Target, the prophage maintenance system killer protein from Enterococcus: MTIYLTAKDIIRTNAKVISRFSEGETIGVKEAHSLDMTIKQPSQAVFEKELYPTIYDKASILVINLVTKRPFHNGNKRTAFVAKITFLELNGYTTSFSQQEAIHFILDITVIDTPTT

Starting binder, a 126-residue nanobody (VHH): QVQLQESGGGLVAAGGSLRLSCAASGNTSSINGMGWYRQAPGKERELVASISIVGRTYYADSVKGRFTISRDNAKNTVYLAMASLKPEDTAVYYCAADEAPLSVVILAVLDVWDYWGQGTQVTVSS

Backbone model:
């Protein structure tokens, strides 16, 4: 049985990401309908067949929606990365990267997200 | 609110063993991840080990193979079994707990845990 992240889980994730890497930026949901759709899509089925049948497929659509629909004011890409890793581990998949590798990846996402003046 | 209380610290000879305990009280049903940090004099606080609500564990390289983290969810208690202790393991050990269902590696990276204990001293004599 798949363990899904709730809206509360992802909202709390966004707050922690901002607190650690983007202190001072606005925390919170910008588009409530986008967040609701983002949370529900991994479990969607059409004609009683799941649209995203594997754990990897589910993780991928969750990340894609967080990145493209941007339901939060800030930190959407970083929240997507953290949510992906968390979802995978809750559902029995282990990541092999170290603490330092995770830090480097999250910092690189910030460079990509931050517009240059 | 959650309160964390560490116990089991003390003085031990090099090569010896200790078992730390950290009991959570208060609104403990909200706790997801738990972990142990340590801080030696003049050094930055560092993660020692963490454990998720489903029992996934992460260890710092410096303690891997020597330390074991475990938890008793019914008692809301996390343990750190420390073996083959070295003088460089001397530090104040802190318990931490978090309400977010984050992976154990992500908890270490974010280092923004909701609750912290007061610490317990571990001293390893040569």
């Amino acid at each position: 049985m798949t363990i899904y992240l709730t809206a509360k889980d992802i909202i709390r994730t966004n707050a922690k990401v901002i607190s650690r890497f983007s202190e001072g930026e606005t925390i919170g949901v910008k588009e409530a309908h986008s967040l609701d759709m983002t949370i529900k899509q991994p479990s969607q089925a059409v004609f009683e067949k799941e649209l995203y049948p594997t754990i990897y497929d589910k993780a991928s659509i969750l990340v894609i929606n967080l990145v493209t629909k941007r339901p939060f004011h800030n930190g959407n890409k970083r929240t997507a990365f953290v949510a992906k890793i968390t979802f995978l581990e809750l559902n029995g998949y282990t990541t092999s990267f170290s603490q330092q590798e995770a830090i480097h990846f999250i910092l690189d996402i910030t460079v990509i997200d931050t517009p240059t003046t | 609110q959650v309160q964390l209380q560490e116990s089991g610290g003390g003085l031990v000879a090099a090569g010896g063993s200790l078992r730390l305990s950290c009991a959570a009280s208060g609104n403990t049903s909200s706790i997801n991840g738990m972990g142990w940090y340590r801080q030696a004099p003049g050094k930055e606080r560092e993660l020692v080990a963490s454990i998720s609500i489903v029992g996934r564990t992460y260890y710092a390289d410096s303690v891997k193979g020597r330390f074991t983290i475990s938890r008793d969810n019914a008692k809301n208690t996390v343990y750190l079994a420390m073996a083959s202790l070295k003088p460089e393991d001397t530090a104040v050990y802190y318990c931490a707990a978090d309400e977010a269902p984050l992976s154990v590696v992500i908890l270490a990276v974010l280092d923004v845990w909701d609750y912290w204990g007061q610490g317990t001293q571990v001293t390893v004599s040569s």

Residues are numbered sequentially along each chain, without an antibody numbering scheme. The site is largely helical. It includes a charged patch (target D9, R12, K16 and R20), a nonpolar surface (target F21, V82, I85, F97 and I103) and a stretch around target T86 and E89. The starting binder meets it mainly through CDR3, with CDR2 at the edge. All structures and outcomes here are computed predictions, with no laboratory measurement behind them.

## Step 1: P101I and S103R

Both mutations lie in the binder's CDR3. P101 rests against target D9, while S103 lies on target I85 and E89, hydrogen bonding to E89 and, through its backbone, to T86. With the pair on the binder, predicted binding falls far below that of the starting design, which remains the current lead.

The variant cannot be placed reliably on the target. Losing the proline may loosen the loop, and arginine may be too long for the space beside I85, but the two effects cannot be separated.

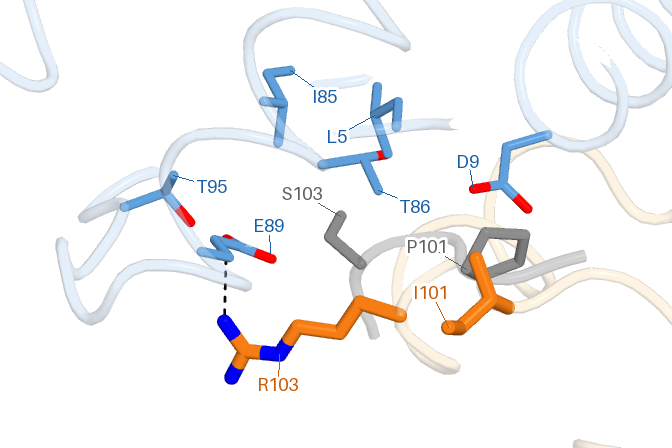
Binder mutations P101I and S103R near target D9, I85, T86 and E89, with old side chains in gray, new ones in orange and target residues in blue. Each close-up shows one of several predicted models, with close polar atoms joined by dashes; the text follows the consensus of the predictions, so the two can differ.

## Step 2: D114W

Binder D114, late in CDR3, forms salt bridges with target R12 and K16. Swapping in tryptophan is expected to leave a weaker binder, so the aspartate stays.

No dependable binding arrangement emerges. A bulky neutral ring cannot offset the positive charge of this patch, which probably accounts for the loss.

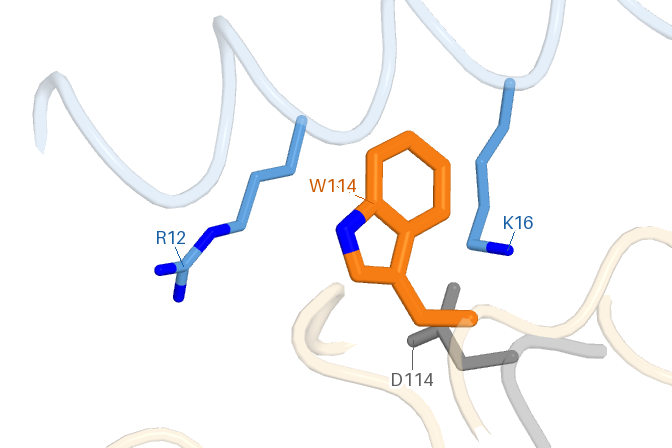
Binder D114W beside target R12 and K16.

## Step 3: I106M

Binder I106, in the middle of CDR3, sits against target V82 and I85. The I106M variant is predicted to be highly beneficial and becomes the current lead.

Methionine keeps those contacts and also reaches target F81 and F97. Its long, unbranched side chain probably threads further into this hydrophobic pocket than isoleucine can. CDR2 also engages more closely: binder S52 hydrogen bonds to target E89, V54 leans on E89, and R56 lies against T94. The backbone hydrogen bond from binder L110 to target R20 is lost.

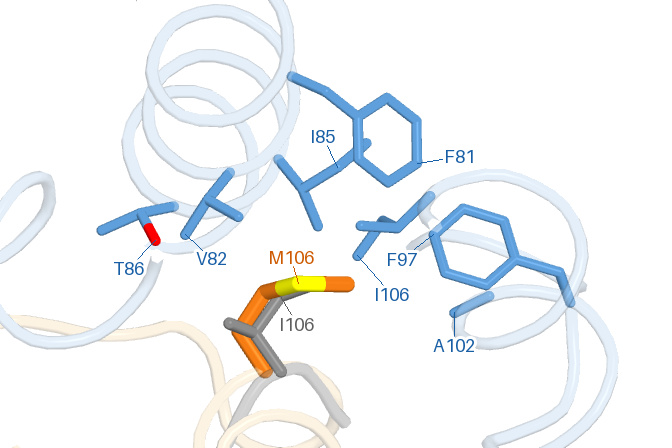
Binder I106M among target F81, V82, I85 and F97.

## Step 4: I53Y and A108Y

Binder I53 in CDR2 only grazes target L90. A108 in CDR3 lies against target Q99 and makes a backbone hydrogen bond to it. With both tyrosines on the binder, predicted binding is down against the current lead, and neither is kept.

Y53 settles on L90, and Y108 still touches Q99 but without the hydrogen bond. Binder V105 also leaves target F97, and L110 leaves K16. The added bulk may displace CDR3, though neither mutation is tested alone.

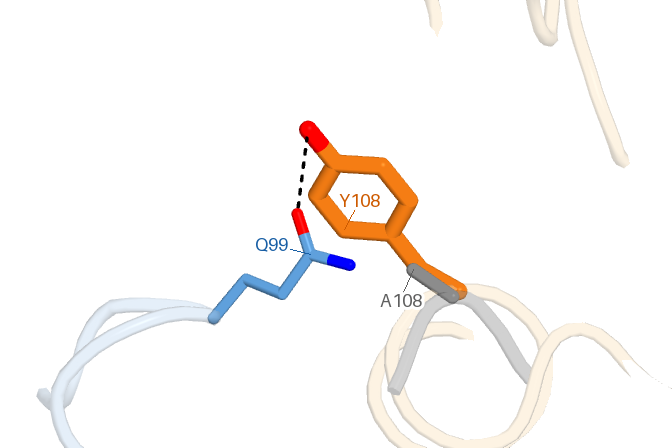
Binder A108Y beside target Q99.

## Step 5: L102K

Binder L102 in CDR3 makes only glancing contact with target T13, K16, V82, T86 and E89. Swapping in lysine is predicted to give a much weaker binder, and the mutation is dropped.

K102 forms a salt bridge with target D9 and touches L90. However, binder S52 and V54 lose target E89, and Y58 no longer rests on Q99. The new ion pair seems to come with a shift that pulls CDR2 away, so an attractive local contact need not improve the whole interface.

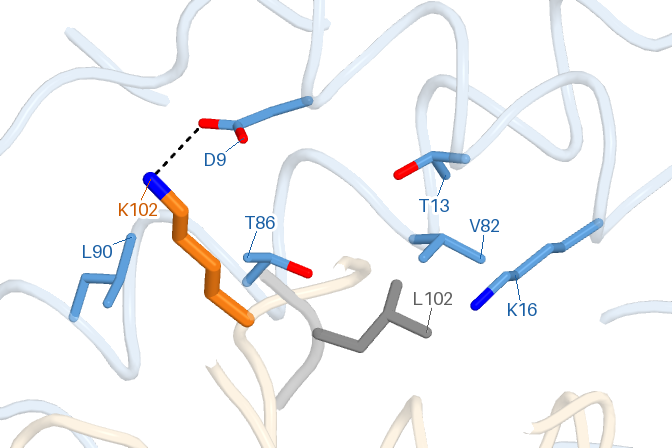
Binder L102K with target D9, K16, T86 and L90.

## Step 6: L110W

Binder L110 in CDR3 lies across target K16, V17, R20 and F21. The computed verdict on L110W is strongly detrimental, and leucine is retained.

Tryptophan keeps F21, reaches target V82, F105 and I106, and hydrogen bonds to the backbone of target A102. Its own backbone bonds to R20. Meanwhile, binder S52 and V54 lose target E89, and R56 loses T94. Accommodating the large ring probably tilts the binder at the expense of CDR2.

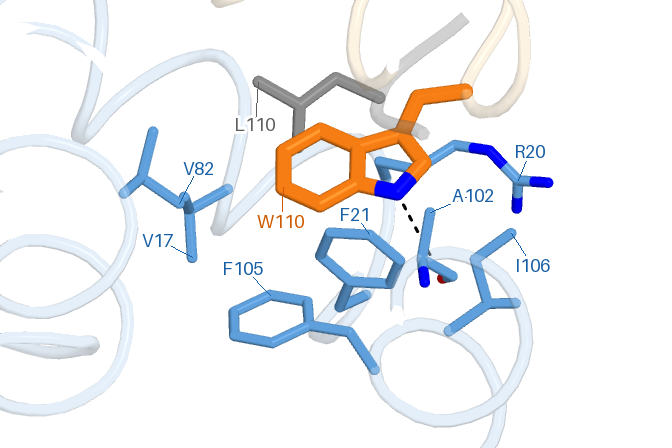
Binder L110W among target R20, F21, V82, A102, F105 and I106.

## Step 7: S52Y

Binder S52 in CDR2 hydrogen bonds to target E89. With S52Y on the binder, predicted binding is sharply down, leaving the current lead unchanged.

The tyrosine lies on target L90 and gives up the bond to E89. Neighboring binder V54 loses both E89 and L90, and Y58 comes off Q99. A large ring appears to fit poorly where a small hydroxyl group approaches the glutamate.

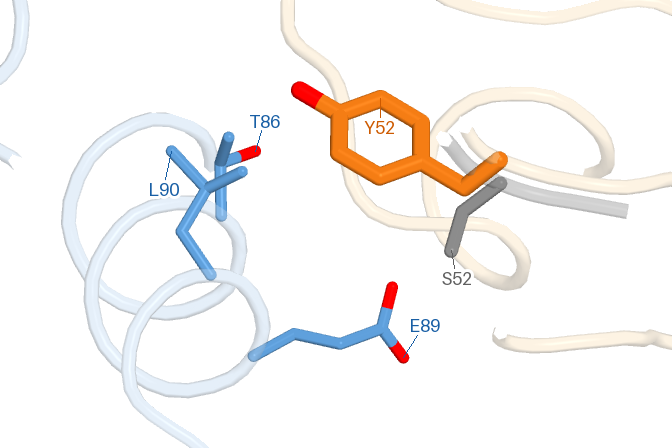
Binder S52Y near target T86, E89 and L90.

## Step 8: S52D

The same serine, with its hydrogen bond to target E89, is now replaced by aspartate. This swap is also expected to leave a much weaker binder and is discarded.

D52 finds no stable partner. Binder V54 loses E89, and R56 loses target T94 and the backbone of G92. Repulsion between the carboxylates is a likely cause. Together with step 7, this suggests that position 52 suits a small, uncharged hydrogen bond donor.

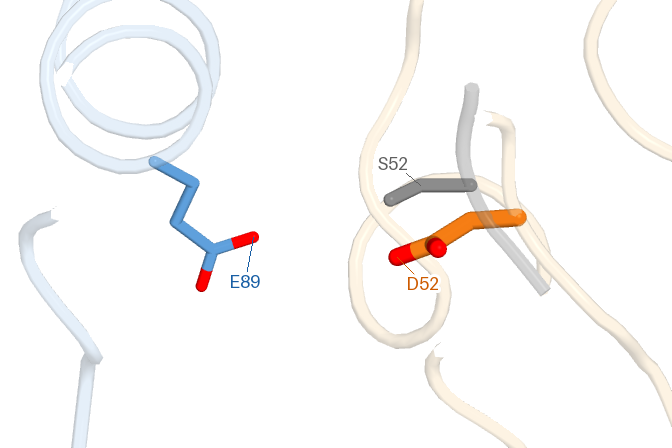
Binder S52D near target E89.

## Step 9: M106I and V112Q

Binder M106 touches target F81, V82, I85 and F97, while V112, further along CDR3, makes a backbone hydrogen bond to target K16. The double variant is predicted to be strongly detrimental, so M106 and V112 stay.

Q112 preserves the backbone bond and adds contact with K16. The restored isoleucine reaches only V82 and I85. Binder V105 loses target F97, and S52 and V54 lose E89. Undoing step 3 could explain the decline by itself, which leaves the effect of V112Q unresolved.

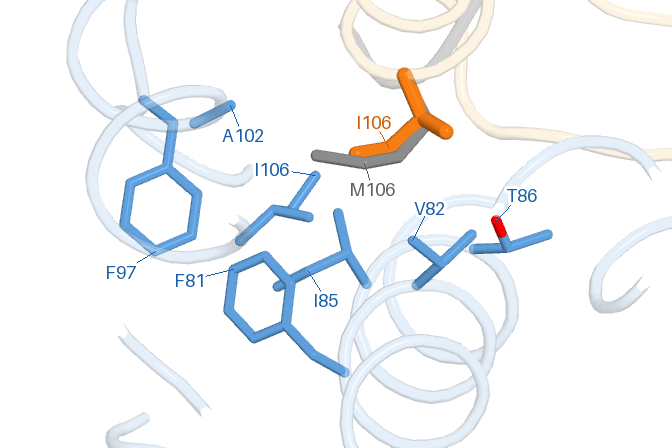
Binder M106I among target F81, V82, I85 and F97.

## Step 10: M106F and W113Y

Binder M106 occupies the pocket lined by target F81, V82, I85 and F97, and W113 in CDR3 just brushes target K16. With these mutations on the binder, predicted binding falls far below the current lead, and both are rejected.

F106 loses F97 but picks up target A102 and I106, while Y113 makes no lasting contact. Binder A108 separates from target Q99, and the hydrogen bond from Y58 moves to the Q99 backbone. The rigid ring at 106 may reposition the loop, but this pair does not show how much each mutation costs.

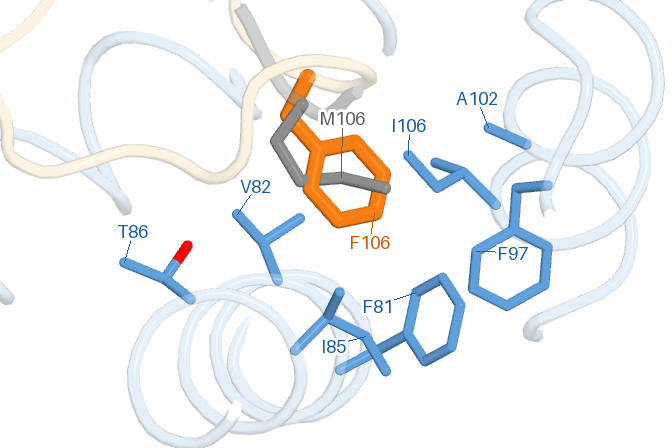
Binder M106F among target F81, V82, I85, F97, A102 and I106.

## Step 11: A100V

In the current lead, binder A100 in CDR3 touches target K16. Swapping in valine is predicted to make a stronger binder, and this variant becomes the current lead.

V100 contacts both R12 and K16. These residues have long aliphatic stems beneath their charged tips, which a slightly larger nonpolar side chain can plausibly cover. The gain comes although binder R56 loses its bond to the target G92 backbone and Y58 no longer rests on Q99.

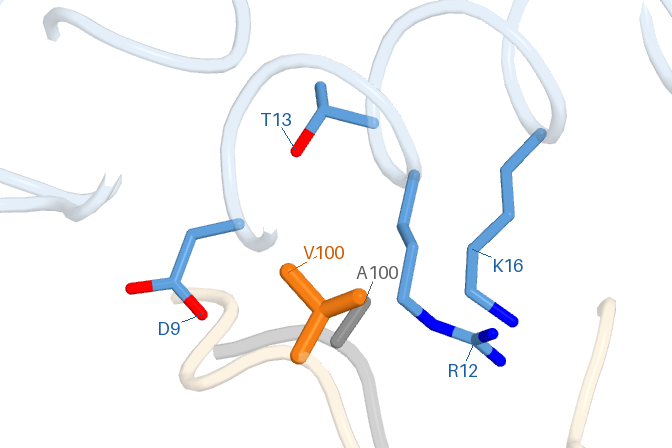
Binder A100V near target D9, R12, T13 and K16.

## Step 12: S103A

Binder S103 now lies against target I85 and E89, with a backbone hydrogen bond to T86. The computed effect of S103A is inconsequential, and the current lead keeps its serine.

Alanine preserves these contacts and also rests on T86, suggesting that the hydroxyl is dispensable. Elsewhere, binder R56 regains the target G92 backbone, while P101 loses L90 and D114 loses its salt bridge to R12.

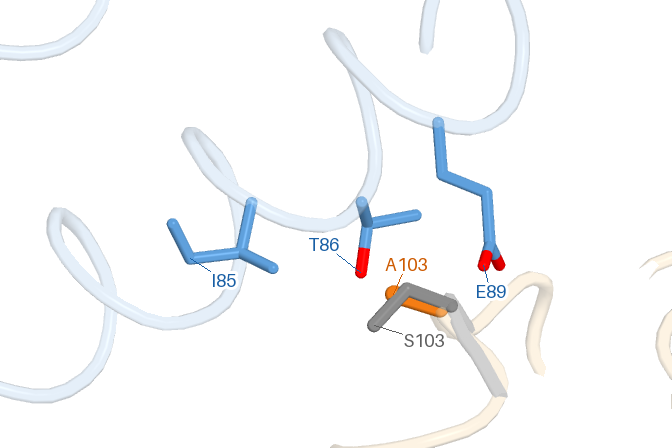
Binder S103A beside target I85, T86 and E89.

## Step 13: V104H and V105S

In CDR3, binder V104 makes a backbone hydrogen bond to target E89, and V105 sits on target F97. With both mutations on the binder, predicted binding is far lower, and the pair is not carried forward.

H104 scarcely reaches E89, while S105 hydrogen bonds to E89 instead of covering F97. Binder V54, R56 and Y58 also lose contacts with target L90, T94 and Q99, respectively. Trading a nonpolar contact for a polar one and disturbing the backbone bond could each contribute.

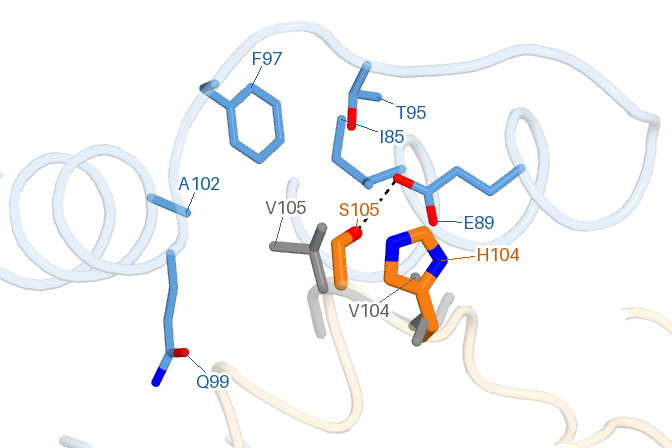
Binder V104H and V105S near target I85, E89, T95 and F97.

## Step 14: S103A and V104A

Binder S103 touches target I85 and E89, and the backbones of S103 and V104 hydrogen bond to T86 and E89, respectively. Swapping in both alanines is expected to give a stronger binder, which takes over as the current lead.

The local contacts are unchanged and do not explain the gain. Binder Y58 returns to rest on target Q99, now bonding to its backbone, and P101 loses L90. Because S103A alone has little effect on the same background, the benefit probably comes from V104A or from the combination. Small side chains may let this segment settle more easily.

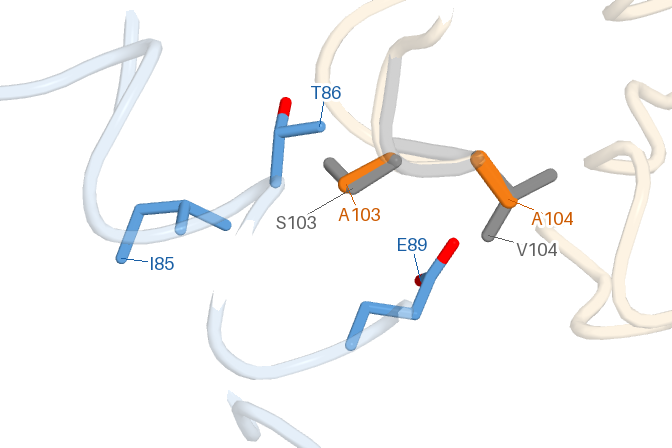
Binder S103A and V104A beside target I85, T86 and E89.

## Step 15: M106F

Binder M106, still touching target F81, V82, I85 and F97, is changed to phenylalanine with no accompanying mutation. The predicted verdict is detrimental, and methionine is retained.

As in step 10, the ring exchanges F97 for target A102 and I106. Binder A108 no longer rests on target Q99, and L110 leaves V82. Of the side chains tried here, only methionine spans both F81 and F97, which suggests that flexible reach matters more than bulk.

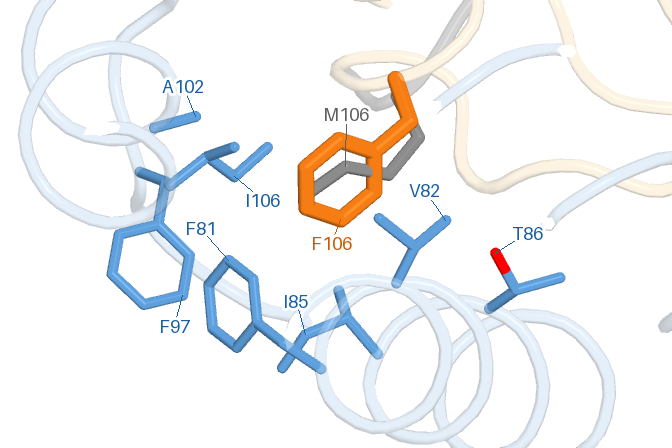
Binder M106F in the pocket formed by target F81, V82, I85, F97, A102 and I106.

## Step 16: D98N

Binder D98, early in CDR3, forms a salt bridge with target K16. With D98N on the binder, predicted binding is essentially flat, and the current lead stands.

Asparagine hydrogen bonds to the same lysine. A neutral partner may suffice because binder D114 already supplies a negative charge near K16.

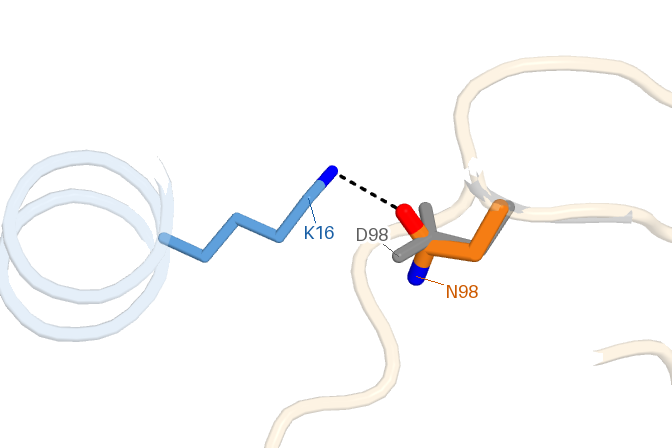
Binder D98N beside target K16.

## What the target favors

The best design overall carries A100V, S103A, V104A and I106M. It has a confidently modelled interface and is predicted to bind far better than the starting nanobody.

Final sequence: QVQLQESGGGLVAAGGSLRLSCAASGNTSSINGMGWYRQAPGKERELVASISIVGRTYYADSVKGRFTISRDNAKNTVYLAMASLKPEDTAVYYCAADEVPLAAVMLAVLDVWDYWGQGTQVTVSS

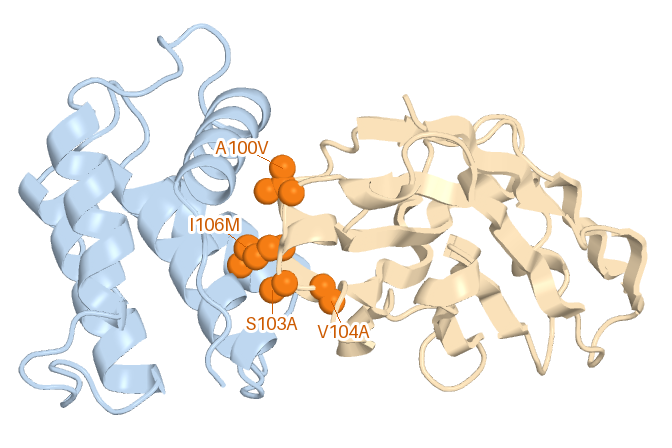
The final complex, with the target in pale blue, the binder in pale orange and side chains that differ from the start as orange spheres.

The predictions favor a CDR3 with a flexible hydrophobic side chain, methionine, at binder position 106, reaching target F81, V82, I85 and F97. Binder V105, V109 and L110 extend the nonpolar contact over target F97, I103, F21 and V17. Small residues suit binder positions 103 and 104, whose backbones bond to target T86 and E89.

At target R12 and K16, the favored arrangement is valine at binder position 100 with the acidic E99 and D114 nearby, while position 98 accepts aspartate or asparagine. In CDR2, S52 offers a small, neutral partner for target E89, supported by V54, R56 and Y58.

The predictions disfavor aromatic replacements at binder positions 52, 106, 110 and 114, aspartate at 52 and lysine at 102. More generally, they argue against new CDR3 contacts that come at the cost of CDR2's hold on target E89.